The target is bacterial glutamyl-tRNA amidotransferase.

Target sequence: MLQEKLSENFKEALKAGDTSKVETLRLLIASIKNKEIEKRGKGQESILSDDEVLELLMKESKKRKESFDIYAQNNRPELAEKEKIEIEIISKYLPEQISEQEVEKLVENAISKTNASTVKDMGKVMGEVMKDAKGKADSKLISDIIKKKLGI

Starting minibinder sequence: SRFERRARRLDRQIARLERSNLAPQEAALQLVRLFRGTDRLPALAGDDEARWRIVWRLRRRLLRVRNRARAANAGNPALATAFGHIGYDYDDLQ

The two are predicted to dock like this:
Amino acid sequence: MLQEKLSENFKEALKAGDTSKVETLRLLIASIKNKEIEKRGKGQESILSDDEVLELLMKESKKRKESFDIYAQNNRPELAEKEKIEIEIISKYLPEQISEQEVEKLVENAISKTNASTVKDMGKVMGEVMKDAKGKADSKLISDIIKKKLGI
Amino acid sequence: SRFERRARRLDRQIARLERSNLAPQEAALQLVRLFRGTDRLPALAGDDEARWRIVWRLRRRLLRVRNRARAANAGNPALATAFGHIGYDYDDLQ
Repeated sequence: MLQEKLSENFKEALKAGDTSKVETLRLLIASIKNKEIEKRGKGQESILSDDEVLELLMKESKKRKESFDIYAQNNRPELAEKEKIEIEIISKYLPEQISEQEVEKLVENAISKTNASTVKDMGKVMGEVMKDAKGKADSKLISDIIKKKLGI
Repeated sequence: SRFERRARRLDRQIARLERSNLAPQEAALQLVRLFRGTDRLPALAGDDEARWRIVWRLRRRLLRVRNRARAANAGNPALATAFGHIGYDYDDLQ
């Protein structure tokens, strides 16, 4: 399981004294814990699937990419570099990412394949897109593109 | 404790940001810094529900600042979009 891989690599990073990797993995593990607590509070199964962990890692990577852009734009290269290092660490647990243009193509194909036309069809379209895009693109980006294409 | 010291420091920093009249770029920088600061708290909170409520409260305050900055910059679509992306992973706390 991906969560077990993160925990194992965290222990290895501690032994190796790899400060950046330790810090990054600690934050990822804490993010998973936060999601488990949230799900338990809703009466849901608290153990995360690998797909749920991948989604969390995508969000953690995206947060750091946005931080990187803001730090770079505001002449804080030392902070931008710290974000870049963490993005690289997270990227080792993610599949190769696809572009927004590629996501748009997948969405168009999914809409055509499901004959989607309304907000009620969002689940069908998302399910079809995820056949190819699981862990490769931000699910909020996918949903925003679906809404745009359906005129919502 | 480390949690309480860190949380109190963030609380003061967020309060200063809430009262500030910063240029949009500096406000975005401070929001990014402070959201990232709240990411340090979960490891110290563990299974303590009261501590998690503090983490969520600090994040909700940051979201309110982000929303105010976004609204104040609605006439500049690029800035409004940039603010909308800051902390959006926490939007369900609102």

All structures and binding effects described here are computed predictions, and experiments might show otherwise.

The first round changes the binder's valine 32 to leucine and tyrosine 90 to tryptophan. Val32 rests against the target's Ser67, Ile70 and Tyr71, while Tyr90 hydrogen-bonds to its Lys63. The pair renders the binder neither more nor less potent in predicted binding, so the starting design remains the current lead. Leu32 keeps the same neighbours, suggesting room for a larger aliphatic group, while Trp90 only grazes Lys63.

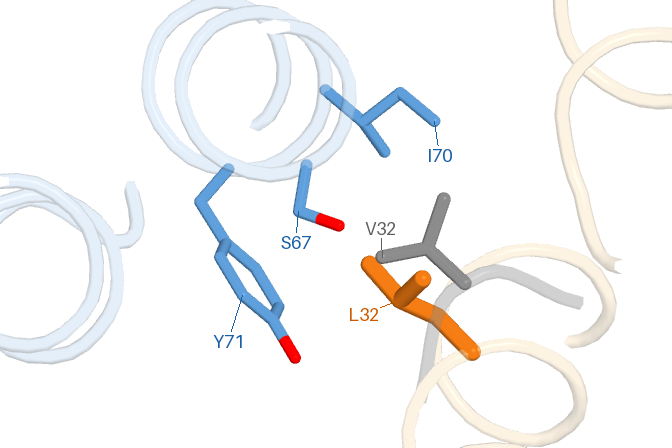
Valine 32 (gray) to leucine (orange), with target Ser67, Ile70 and Tyr71 in blue. Only one of the repeated predictions is pictured each time, with dashes for its possible hydrogen bonds; the text follows the consensus of the predictions, so the two can differ.

Round two changes leucine 29, which lies against target Tyr71 and Asn74, to aspartate. This yields a binder expected to grip less firmly than the current lead. The variant cannot be placed reliably, but a short, charged side chain probably suits the aromatic surface poorly.

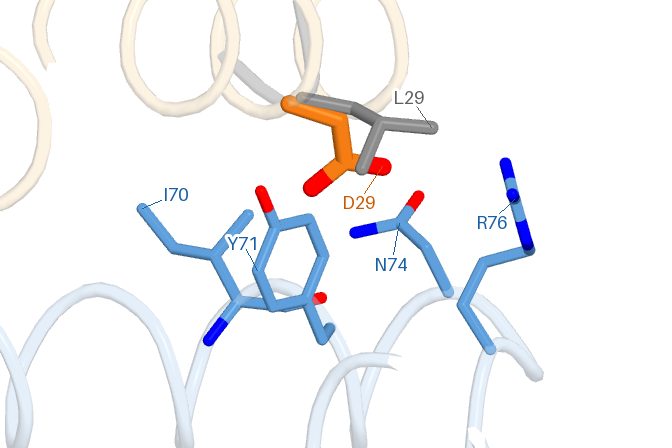
Leucine 29 to aspartate, overlaid on the earlier pose, with target Tyr71 and Asn74.

Round three changes arginine 36 to tyrosine. The arginine forms salt bridges with target Glu83 and Glu86, despite lying near target Arg64. Predicted binding deteriorates sharply. No dependable pose emerges, though the likely cost is the loss of both salt bridges, perhaps compounded by a bulky ring.

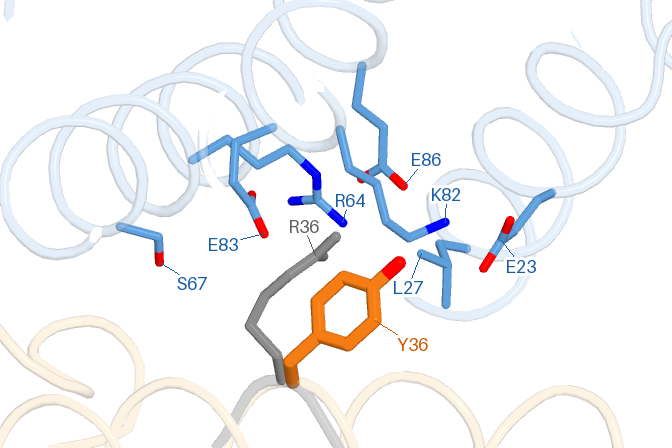
Arginine 36 to tyrosine, with target Arg64, Glu83 and Glu86.

Round four changes the same salt-bridging arginine 36 to asparagine. The binder is now predicted to bind less readily, though the drop is smaller than with tyrosine. The pose is again uncertain. Both neutral replacements suggest that the target's two glutamates favor a long, positively charged partner.

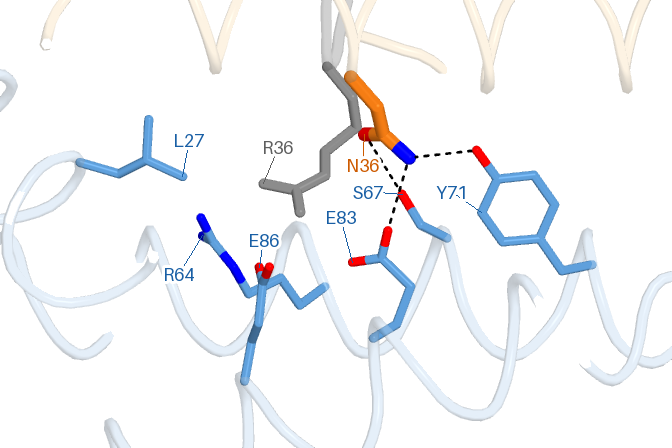
Arginine 36 to asparagine, with target Arg64, Glu83 and Glu86.

Round five changes aspartate 39, which pairs with target Lys63 near target Glu60, to glutamate. The substitution leaves the modelled binder no more or less sticky and is not retained. Glu39 bridges to both Lys63 and Arg64 of the target but stays near Glu60. The cost of ordering a longer side chain may offset the extra bridge.

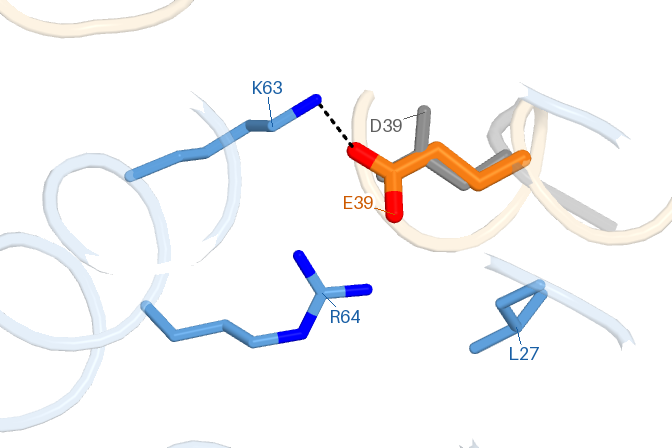
Aspartate 39 to glutamate, with target Leu27, Lys63 and Arg64.

Round six changes aspartate 89, which leans on target Lys59, to serine. This is predicted to help binding, and the variant becomes the current lead. Ser89 lies against target Lys63, as the binder's Tyr90 now does too. The smaller residue may let this helix settle more closely around the lysine.

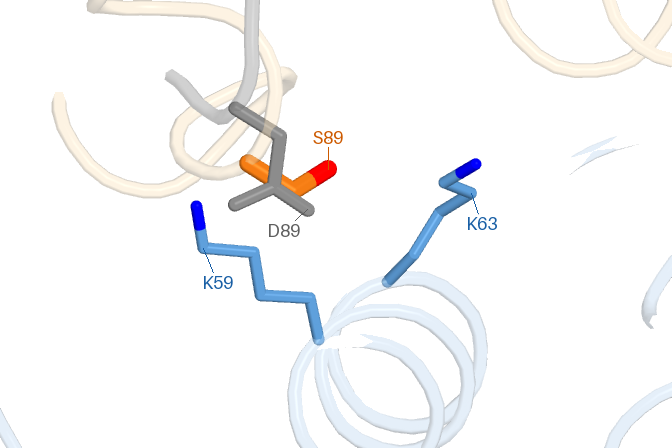
Aspartate 89 to serine, with target Lys59 and Lys63.

Round seven changes alanine 28 to glutamate and arginine 33 to asparagine. Ala28 sits against target Ile70, and Arg33 brushes target Tyr71. Together the substitutions leave predicted potency about the same, and neither is kept. Asn33 hydrogen-bonds to Tyr71 while Glu28 hardly meets Ile70, so a gain and a loss may cancel.

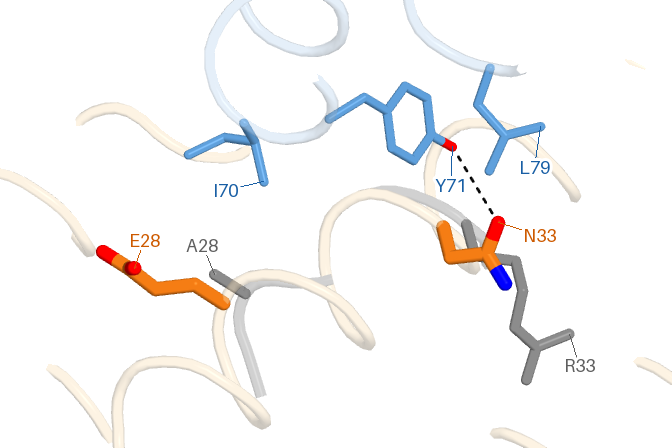
Arginine 33 to asparagine and alanine 28 to glutamate, with target Ile70 and Tyr71.

Round eight changes tyrosine 90, which rests on and hydrogen-bonds to target Lys63, to glutamate. The resulting binder is computed to hold the target less firmly. Glu90 finds no lasting partner, and binder Tyr88 loses contact with target Lys140. Since tryptophan was tolerated here in a paired substitution, an aromatic ring may matter more than a charge opposite to the lysine's.

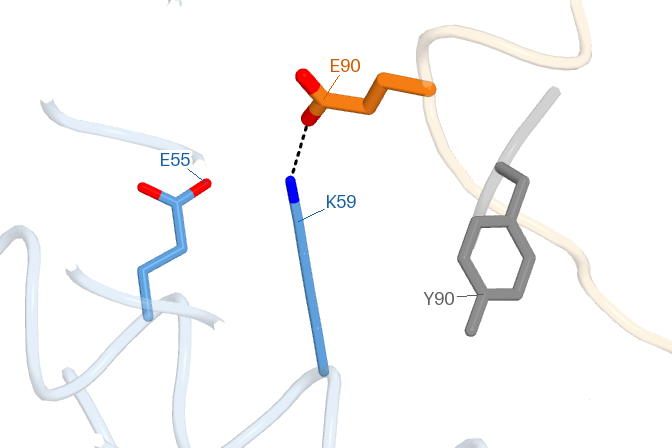
Tyrosine 90 to glutamate, with the old binder overlaid on the new pose beside target Glu55 and Lys59.

Round nine changes histidine 85, in glancing contact with target Glu66, to arginine. Predicted binding remains comparable, and the histidine stays. Arg85 also only skims Glu66, forming no salt bridge. New hydrogen bonds from binder Tyr88 and Ser89 to target Asp144 and Glu66, respectively, bring no evident benefit.

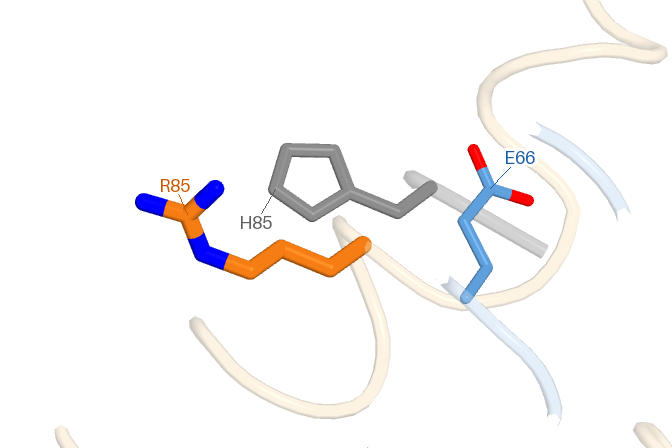
Histidine 85 to arginine, with target Glu66.

Round ten changes tryptophan 56 to glutamine. The tryptophan hydrogen-bonds to target Asn34 and lies against target Glu38. The binder is expected to bind as before, and the current lead stands. Gln56 makes no persistent contact, which suggests that the tryptophan's interactions are dispensable.

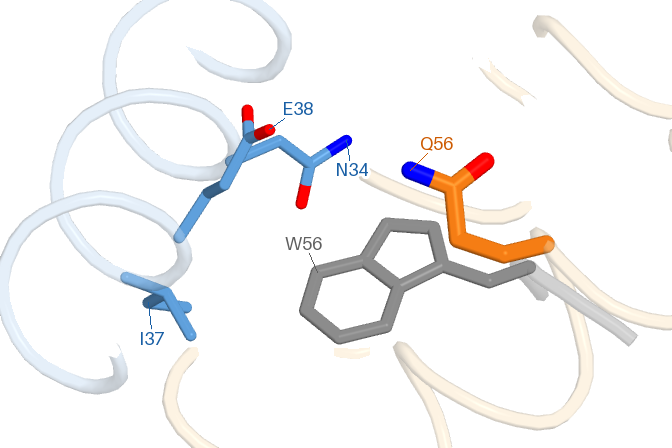
Tryptophan 56 to glutamine, with target Asn34, Ile37 and Glu38.

Round eleven changes arginine 33, still just brushing target Tyr71, to isoleucine. This renders the modelled binder stickier and is carried forward. Ile33 lightly touches target Tyr71 and Arg76, while binder Gln25 gains a hydrogen bond to target Asn74 and binder Ser89 gains one to the backbone of target Lys59. A nonpolar group may suit this spot better than a cation near Arg76. Removing the charge may not suffice, since asparagine, alongside another substitution, gave no gain.

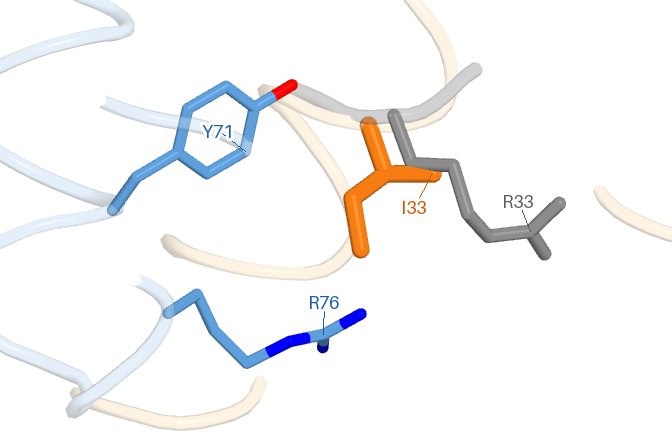
Arginine 33 to isoleucine, with target Tyr71 and Arg76.

Round twelve changes histidine 85 to arginine in the updated lead, where the histidine still grazes target Glu66. The substitution is predicted to be binding-neutral and is set aside. Arginine again makes only marginal contact, consistent with a peripheral position.

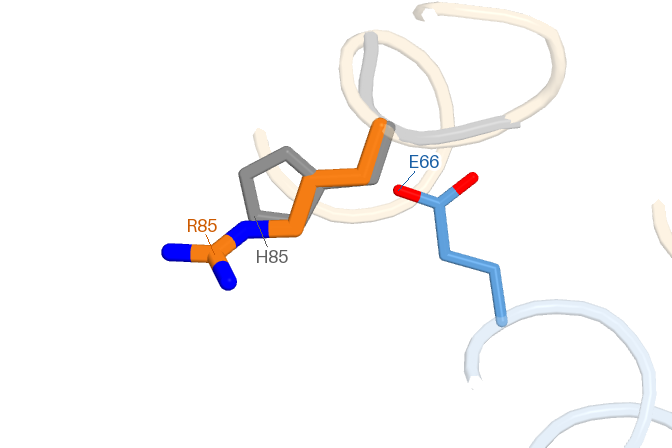
Histidine 85 to arginine, shown beside target Glu66.

Round thirteen changes aspartate 39, salt-bridged to target Lys63, to glutamine. This renders the binder less potent in predicted binding. Gln39 merely skims target Leu27, Lys63 and Arg64, and binder Gln25 loses its hold on target Asn74. Because the similarly sized glutamate was tolerated, the missing negative charge is the likely cause.

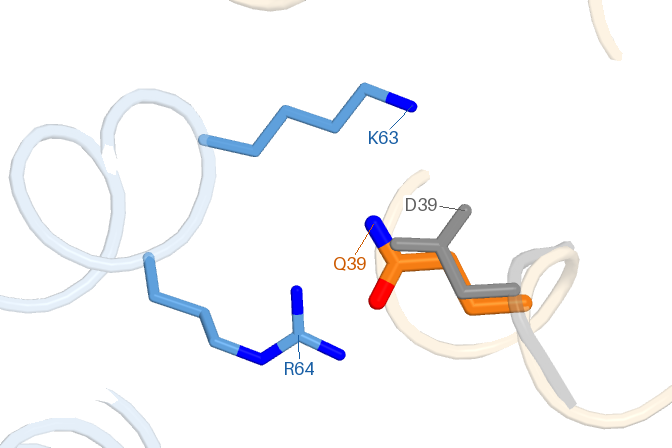
Aspartate 39 to glutamine, with target Lys63 and Arg64.

Round fourteen changes isoleucine 54 to phenylalanine and glycine 87 to serine. Ile54 has no stable target contact, and Gly87 just reaches target Glu66. The variant is expected to grip just as firmly as the current lead, which stays. Phe54 and Ser87 engage the target no more than their predecessors, probably explaining the indifference.

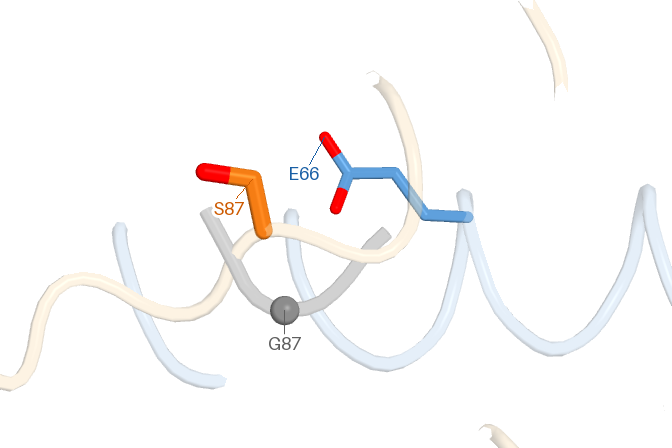
Glycine 87 to serine, with target Glu66.

Round fifteen changes proline 42 to alanine and aspartate 92 to histidine. Pro42 rests on target Ala30, and Asp92 forms a salt bridge with target Lys59. Predicted binding improves, and both substitutions enter the current lead. Ala42 scarcely meets Ala30, His92 hydrogen-bonds to target Glu38, and binder Leu29 and Ile33 settle against target Arg76 and Tyr71, respectively. Alanine may steady the helix, and histidine may suit Glu38 better than an acid does, but their contributions cannot be separated.

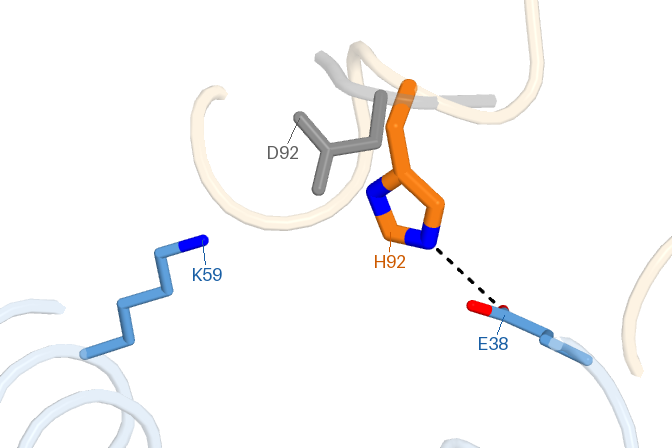
Aspartate 92 to histidine, with target Glu38 and Lys59.

Round sixteen changes aspartate 47, a loop residue salt-bridged to target Lys33, to proline. The binder is predicted to bind as readily as before, and the aspartate is kept. Pro47 has no steady partner, so the bridge probably contributes little, as is common for ion pairs exposed to water.

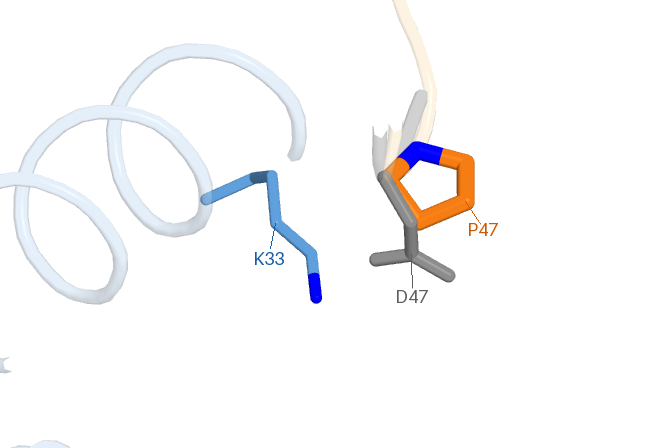
Aspartate 47 to proline, with target Lys33.

Round seventeen changes glutamine 25 to serine. The glutamine hydrogen-bonds to target Asn74 and the backbone of target Gln73. The modelled binder is about as sticky as before, and the current lead is unchanged. Ser25 only brushes Asn74, suggesting that those hydrogen bonds add little net stability.

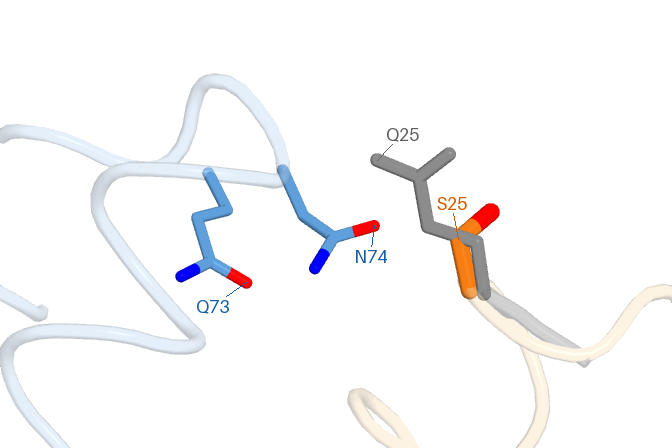
Glutamine 25 to serine, with target Gln73 and Asn74.

The best design overall is that of round fifteen, predicted to bind far better than the start. It combines arginine 33 to isoleucine, proline 42 to alanine, aspartate 89 to serine and aspartate 92 to histidine.

Final sequence: SRFERRARRLDRQIARLERSNLAPQEAALQLVILFRGTDRLAALAGDDEARWRIVWRLRRRLLRVRNRARAANAGNPALATAFGHIGYSYDHLQ

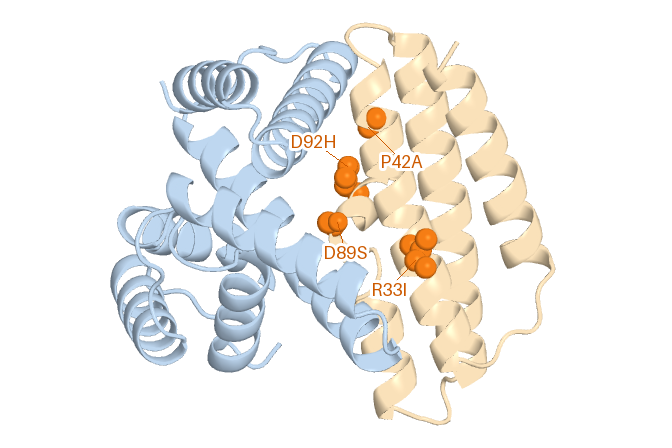
The final complex, with the target pale blue, the binder pale orange and the side chains that differ from the start as orange spheres.

Against this target, the predictions favor a binder whose second helix combines matched charges with a nonpolar patch. Position 36 calls for arginine facing target Glu83 and Glu86, and position 39 for an acid facing target Lys63. Aliphatic residues at 29, 32 and 33 suit the surface around target Ile70 and Tyr71. Near the binder's C terminus, the predictions favor a small serine at 89 and an aromatic residue at 90, while histidine at 92 is supported only together with alanine at 42. Binder positions 25, 47, 56 and 85 appear tolerant. The changes to avoid are neutral residues at 36 or 39 and acidic ones at 29 or 90.